Designing a minibinder against a UPF0149 family protein

The target is a UPF0149 family protein from Candidatus Thiosymbion oneisti, or possibly one domain of it. Its binding site combines a loop with a helical surface where hydrophobic side chains lie among mostly acidic ones.

Target sequence: MQASDFCTHYHELNERLAVSALGPSAAEAHGILCAMLCTGEPQAAESWIAELLADAAADRSTADPSTWACQRSLQDLAARTRTGIADPYLGFTPLLPEDSAPLAERAVALYDWSRGFLYGLGLAGMDVSQFSGPVREVCDDFAAITHLDLKDLDDSEENEQALTELTEFVRVAVMLVYEEQCPVAGVGR

Starting binder, 64 residues long: SVRERFDEVEAEFEELGEAGHMTDAQLESIKGAIAALKRASDRLGERISDEFLEFLERIVERLR

Computed backbone of the complex, before any changes:
């Protein structure tokens, strides 16, 4: 799967998520999904969709075109994400605005993604204090991302490089968490 | 050093690519990730860098 295909759909999904009672950005929604996939539960994607769309998905998916379109987009994203997060060639990519988007937008999206991941662990009933050393440290780093002050972030080359490095960190860190939490599922792909 | 360890794991992936275990596009993606982690290694700290290196080594073993 090409990273550009993933990025091409960011703003469309972001708009479609307006039907969600939670009101997440596309990045936040994707972070929640990734955390729930890391639990290894077979119904993680279904639970994620139900959380985002709540009663609308359960009751009216065929009767409400906007909700149905959102549900289909979420299903497609979950399928691609499941494939990527288990990819032995490090194929996972967080759903973020494309690289040509303004730096501030991409930074806020990474912030949103990280917050979504931590929220998703909470939804799954995961207690971060019980995680192994590597997983706990990754979660602490994601929490640090959610404490960054993005208010006055300028477009300097240093900030572009820092965001690129942080994005690559998140990408590989998610795959590390998945492997640590789901070793049988990772092997069994 | 930490940077040297990232160089060593990158070389292991290059050997796998030469042996036909992955496409050129897959290898370049992996090398891009390693390069970014290597550049960030001073900021990540030694403990976190060790975690990533151990993860990457497990991937190398899985791909052999």
């Amino acid at each position: 799967m090409q990273a550009s295909d993933f990025c091409t759909h960011y703003h469309e999904l972001n708009e479609r998520l307006a039907v969600s009672a939670l009101g997440p950005s596309a990045a936040e929604a994707h972070g929640i999904l990734c955390a729930m996939l890391c639990t290894g539960e077979p119904q993680a994607a279904e639970s994620w969709i139900a959380e985002l769309l709540a009663d609308a998905a359960a009751d009216r998916s065929t009767a409400d075109p906007s909700t149905w379109a959102c549900q289909r987009s979420l299903q497609d994203l979950a399928a691609r994400t499941r494939t990527g997060i288990a990819d032995p060639y490090l194929g996972f990519t967080p759903l973020l605005p494309e690289d040509s988007a303004p730096l501030a937008e991409r930074a806020v999206a990474l912030y949103d993604w990280s917050r979504g991941f931590l929220y998703g662990l909470g939804l799954a009933g995961m207690d971060v204090s019980q995680f192994s050393g590597p997983v706990r440290e990754v979660c602490d780093d994601f929490a640090a991302i959610t404490h960054l002050d993005l208010k006055d972030l300028d477009d300097s080359e240093e900030n572009e490089q820092a965001l690129t490095e942080l994005t690559e960190f998140v990408r590989v860190a998610v795959m590390l968490v998945y492997e640590e939490q789901c070793p049988v599922a990772g092997v069994g792909r | 050093s930490v940077r040297e360890r990232f160089d060593e794991v990158e070389a292991e992936f290059e050997e796998l690519g030469e042996a036909g275990h992955m496409t050129d596009a897959q290898l370049e993606s992996i090398k891009g990730a390693i390069a970014a982690l290597k550049r960030a290694s001073d900021r990540l700290g030694e403990r976190i860098s060790d975690e990533f290196l151990e993860f990457l080594e497990r991937i190398v073993e899985r791909l052999r």

The target's loop carries Pro88, Tyr89 and Leu90, and its helices present Phe169, Val172 and Leu176 near Glu137, Glu165 and Glu179. The binder meets them mainly through its second and third helices. Every structure and binding outcome described here is a computational prediction, not a measurement. Each mutant is made from and compared with the parent, the best design so far. All replacements are in the binder, and residue numbers above 64 belong to the target.

With Ala33Lys, predicted affinity decreases sharply. Ala33, in the second helix, only grazes the target's Glu168, Arg171 and Val172. The mutant has no reliable docked model, but lysine may fit poorly because it brings a positive charge near Arg171 and the nonpolar Val172.

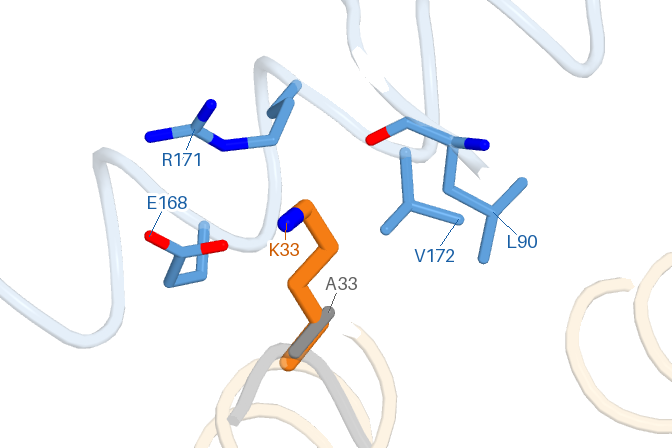
Ala33Lys near target Leu90, Glu168, Arg171 and Val172, with the old side chain gray, the new one orange and the target's residues blue. Only one of the repeated predictions is pictured each time, with dashes for its possible hydrogen bonds; only those that persist from model to model count as bonds in the text.

Combining Arg39Asn with Leu63Tyr decreases predicted affinity. In the parent, Arg39 lies against the target's Glu165, and Leu63 against Pro88 and Tyr89. Losing a favorable charge or crowding the loop could be responsible, but the mutant's placement is uncertain and the two effects cannot be separated.

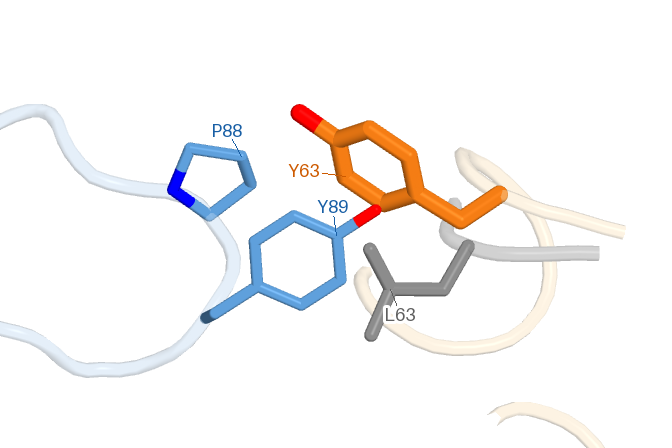
Leu63Tyr beside target Pro88 and Tyr89.

Predicted affinity also decreases with Ser29Ala. Ser29 makes only glancing contact with the target's Leu90 and Arg171. Its hydroxyl may be useful near the arginine, though without a dependable model of the mutant the contacts leave this result unexplained.

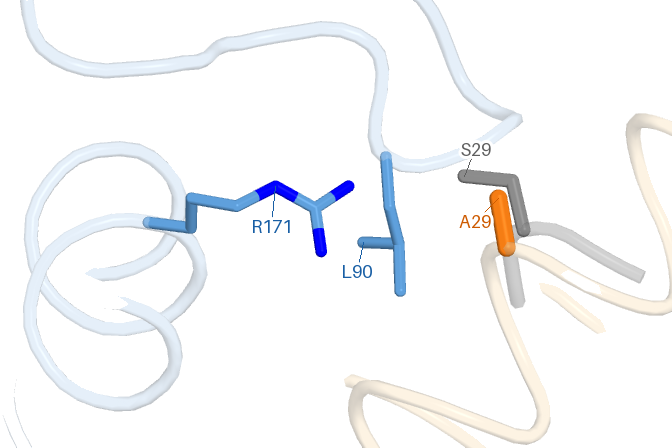
Ser29Ala near target Leu90 and Arg171.

The pair Arg39Tyr and Phe55Leu gives a decrease in predicted affinity and an uncertain binding position. Phe55, in the third helix, spans the target's Leu90, Val172, Met175, Leu176 and Glu179. Leucine probably covers less of this patch, but the loss of arginine beside Glu165 may count as well.

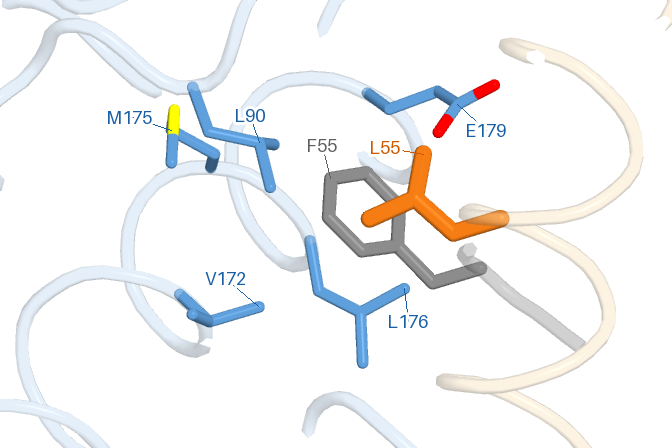
Phe55Leu among target Leu90, Val172, Met175, Leu176 and Glu179.

When the replacement is Arg62Tyr, predicted affinity decreases steeply. Arg62 forms a salt bridge with the target's Glu179, which a neutral tyrosine cannot reproduce. The mutant does not dock convincingly, suggesting that this charge pair helps position the third helix.

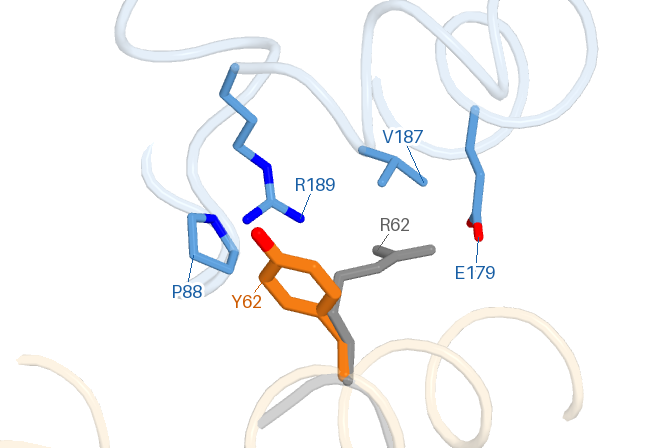
Arg62Tyr, overlaid on the parent's pose, near target Pro88, Glu179, Val187 and Arg189.

Gln26Arg together with Arg58Glu greatly decreases predicted affinity. Gln26 rests on the target's Tyr89, while Arg58 forms salt bridges with Glu179 and Glu180. No trustworthy complex emerges. Reversing the charge beside two glutamates is a likely cause, although Arg26 may share the blame.

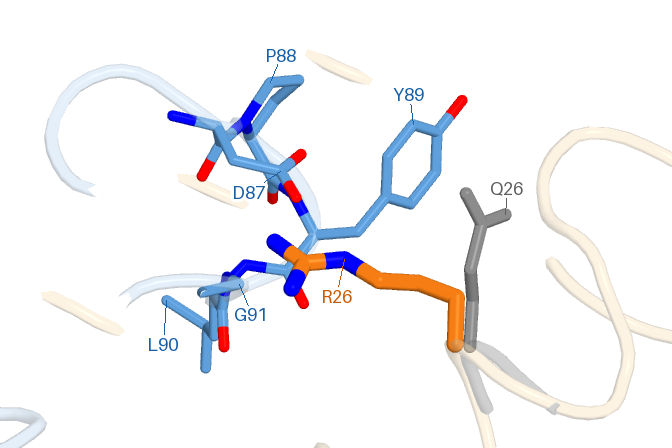
Gln26Arg, overlaid on the parent's pose, beside the target loop from Asp87 to Gly91.

Ile48Pro brings a large decrease in predicted affinity. Ile48 sits early in the third helix, against the target's Glu137. Proline lacks a backbone amide hydrogen and restricts the chain, so it may distort this helix, though the mutant's binding position is unresolved.

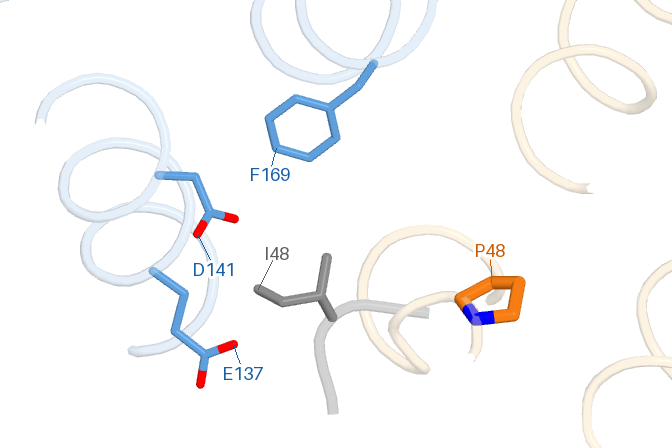
Ile48Pro, overlaid on the parent's pose, near target Glu137, Asp141 and Phe169.

For Phe55Gln, predicted affinity decreases sharply, again without a reliable complex. A polar amide replaces the ring that covers the target's Leu90, Val172, Met175 and Leu176. This single replacement shows that position 55 matters in its own right, probably because the patch needs a large nonpolar partner.

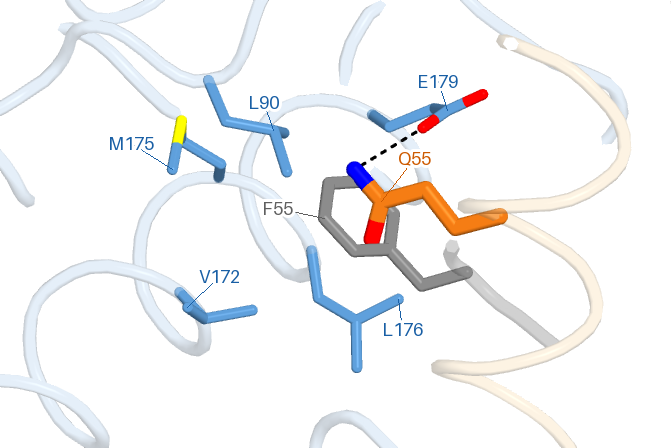
Phe55Gln among target Leu90, Val172, Met175, Leu176 and Glu179.

With Leu56Phe, predicted affinity increases greatly. Leu56 scarcely reaches the target's Leu90, whereas the phenylalanine presses against both Leu90 and Val172. The binder's Leu37 also gains contact with Phe169, and its Ile59 with Leu90. The larger ring appears to fill spare hydrophobic space and settle both helices on the target. This mutant becomes the parent.

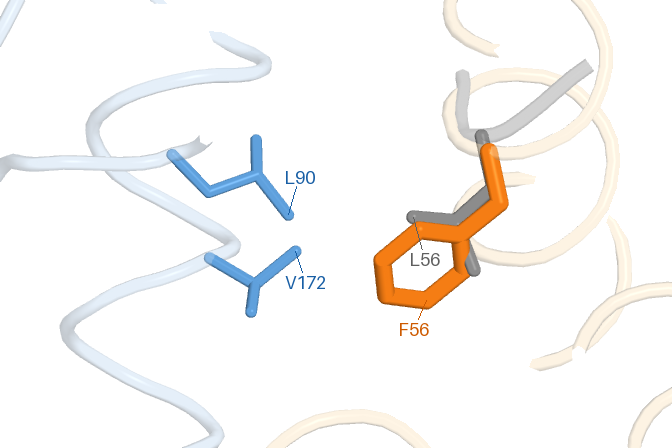
Leu56Phe beside target Leu90 and Val172.

Introducing Ala40Leu and Ile48Leu increases predicted affinity. Leu40 keeps the alanine's contact with the target's Glu165, using a larger side chain. Leu48 lies against Glu137, which Ile48 only brushes in the current parent. The binder's Arg39 now packs against Glu165, while Arg43 loses its salt bridge there, and Glu51 comes near the target's Glu180. Better packing may outweigh these electrostatic costs, though neither leucine can be credited alone. Both are carried forward.

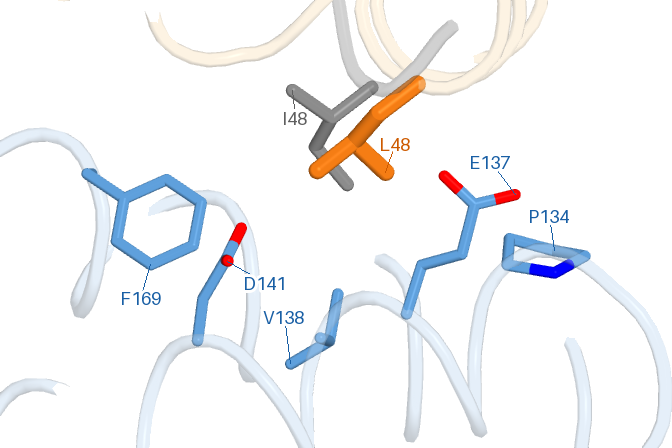
Ile48Leu near target Pro134, Glu137, Val138, Asp141 and Phe169.

A steep decrease in predicted affinity follows Arg39Asp with Glu51Asp. At position 39, a salt bridge to the target's Glu165 gives way to two neighboring negative charges. Asp51 keeps the contact with Pro134 but now lies near Glu137 instead of Glu180, and the binder's Arg58 loses its bridge to Glu180. Repulsion from the acidic surface is a plausible explanation.

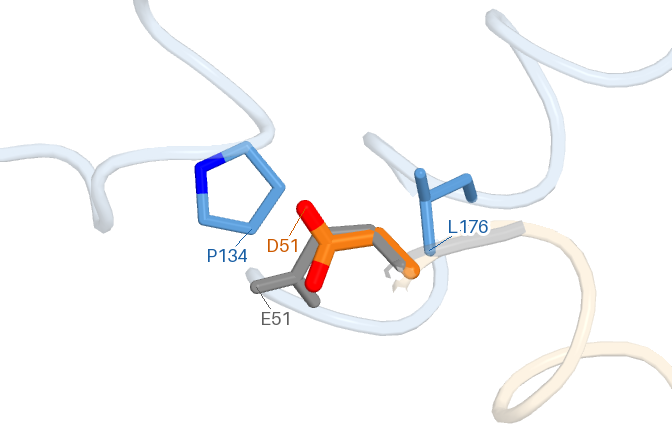
Glu51Asp near target Pro134 and Leu176.

In the mutant carrying Gln26Arg and Ser29Asp, predicted affinity decreases. Arg26 stays on the target's Tyr89 and adds hydrogen bonds to the backbone of Tyr89 and Leu90, but approaches the positive Arg171. Asp29 trades the serine's side-chain hydrogen bond to Arg171 for a salt bridge. The new bonds may not repay the repulsion and the cost of stripping water from charged groups.

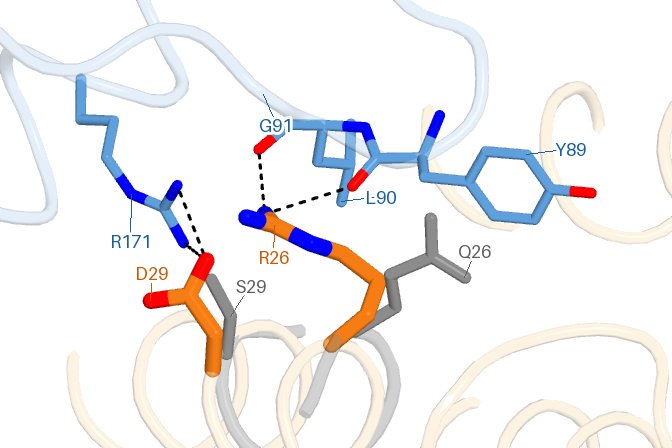
Gln26Arg and Ser29Asp near target Tyr89, Leu90, Gly91 and Arg171.

Leu40Arg and Ile59Thr together decrease predicted affinity sharply. Arg40 hardly touches the target's Glu165, against which the leucine packs, so the opposite charge yields no salt bridge. Thr59 still meets Leu90, but with a smaller, more polar side chain. The binder's Arg43 regains its bridge to Glu165, while Arg58 loses the one to Glu180. Poorer nonpolar packing at either replaced position could explain the result.

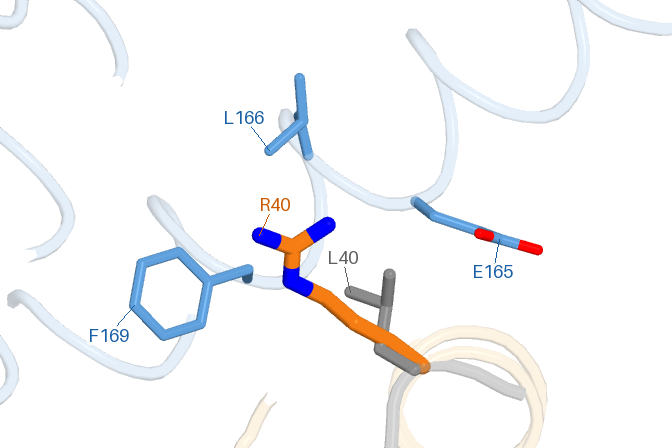
Leu40Arg near target Glu165, Leu166 and Phe169.

Under Arg62His, predicted affinity decreases greatly and the binder has no well-defined placement. Histidine is shorter than arginine and mostly uncharged at neutral pH. Like the tyrosine result, this suggests that the target's Glu179 needs a long, positive partner here.

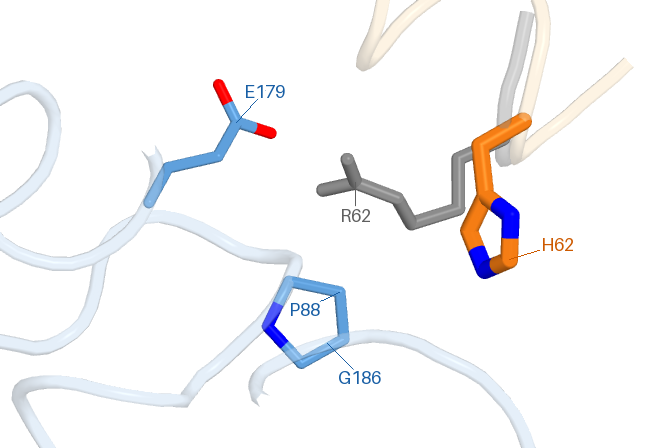
Arg62His, overlaid on the parent's pose, near target Pro88, Glu179 and Gly186.

Pairing His21Leu with Ala36Lys decreases predicted affinity. Position 21, in a binder loop, keeps its backbone hydrogen bond to the target's Tyr89. Lys36 adds Thr164 to the alanine's contacts with Glu165 and Glu168, yet forms no salt bridge. The binder's Leu48 gains contact with Phe169, while Arg39 stops packing against Glu165. These mixed changes do not clearly account for the decrease.

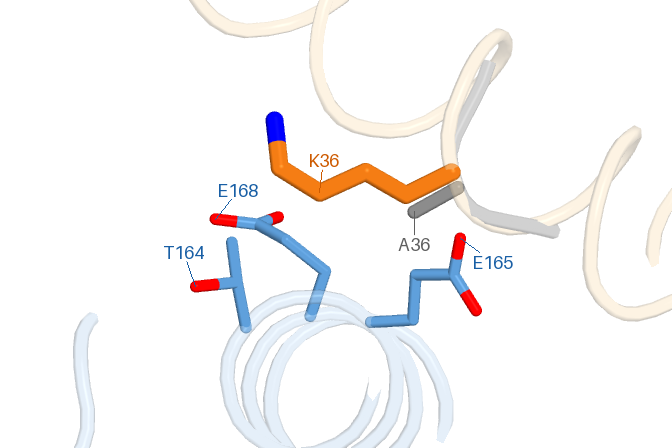
Ala36Lys beside target Thr164, Glu165 and Glu168.

Predicted affinity decreases heavily with Ala36Pro and Leu40Phe. Both positions lie in the second helix and face the target's Glu165, with Ala36 also touching Glu168. Proline may kink the helix, and the ring may be too bulky, but no dependable complex is available to distinguish them.

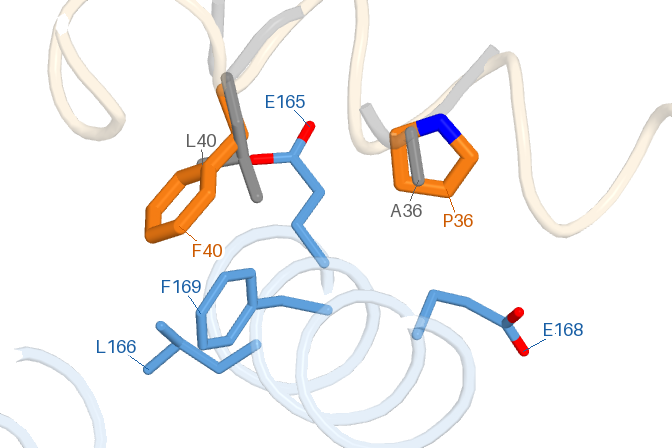
Ala36Pro and Leu40Phe near target Glu165, Leu166, Glu168 and Phe169.

Phe52Trp causes a large decrease in predicted affinity. Tryptophan keeps the phenylalanine's contacts with the target's Phe169, Val172, Ala173 and Leu176, and reaches Val138 too. However, the binder's Leu37 loses contact with Val172, and Glu51 now neighbors Glu137 instead of Glu180. Unlike position 56, this place seems already full, so extra bulk may displace nearby packing.

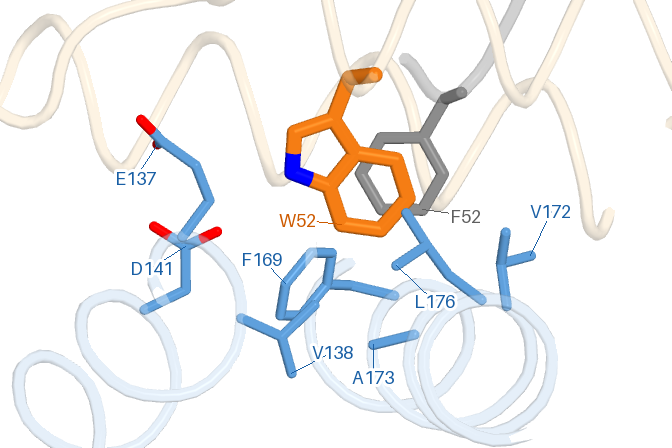
Phe52Trp among target Glu137, Val138, Asp141, Phe169, Val172, Ala173 and Leu176.

With Ala33Met and Glu51Ala, predicted affinity increases. Met33 packs against the target's Leu90, Arg171 and Val172, where alanine makes little contact. It is long like the lysine tried earlier, but uncharged, which probably suits this spot. Ala51 keeps the contact with Pro134 while removing a negative charge near Glu180. The binder's Arg47 gains contact with Gly133 and Pro134, and Leu48 with Val138, although Ser29 loses its backbone hydrogen bond with Arg171 and Arg58 its bridge to Glu180. Either replacement or both may supply the gain, and both are kept.

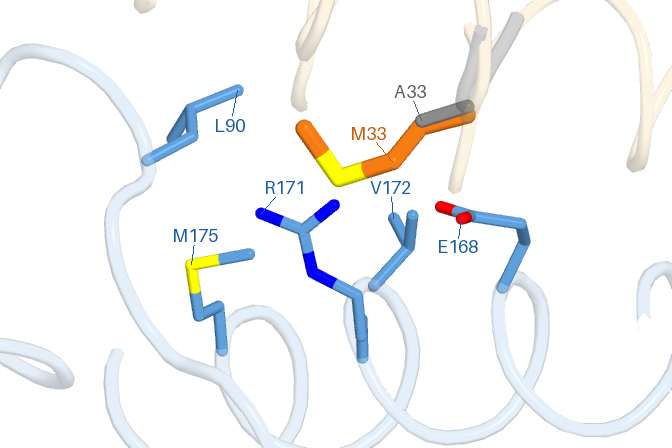
Ala33Met near target Leu90, Glu168, Arg171, Val172 and Met175.

This mutant is the best design overall, carrying Ala33Met, Ala40Leu, Ile48Leu, Glu51Ala and Leu56Phe. Its interface is modelled with confidence, and its predicted affinity is far above that of the starting binder.

Final sequence: SVRERFDEVEAEFEELGEAGHMTDAQLESIKGMIAALKRLSDRLGERLSDAFLEFFERIVERLR

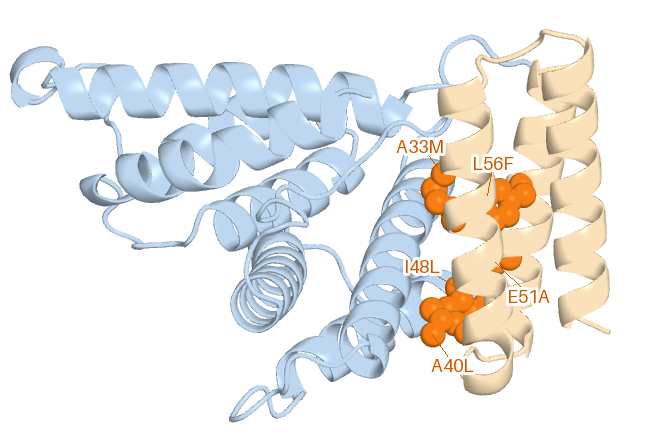
The final complex, with the target pale blue, the binder pale orange and side chains that differ from the start shown as orange spheres.

The predictions favor a binder that closely covers the target's hydrophobic surface around Leu90, Phe169, Val172 and Leu176. Phenylalanines at binder positions 52, 55 and 56 form the center, supported by Leu37 and Ile59. Met33, Leu40, Leu48 and Ala51 are favored too, though each arrives as part of a pair. At the rim, the models favor Arg62 against the target's Glu179 and a serine at 29 beside Arg171. They also support, less directly, keeping Arg58 by Glu179, Arg39 by Glu165 and Gln26 on Tyr89. They disfavor acidic side chains facing the target's glutamates, prolines within the contacting helices, lysine at 33, a polar residue at 55 and tryptophan at 52.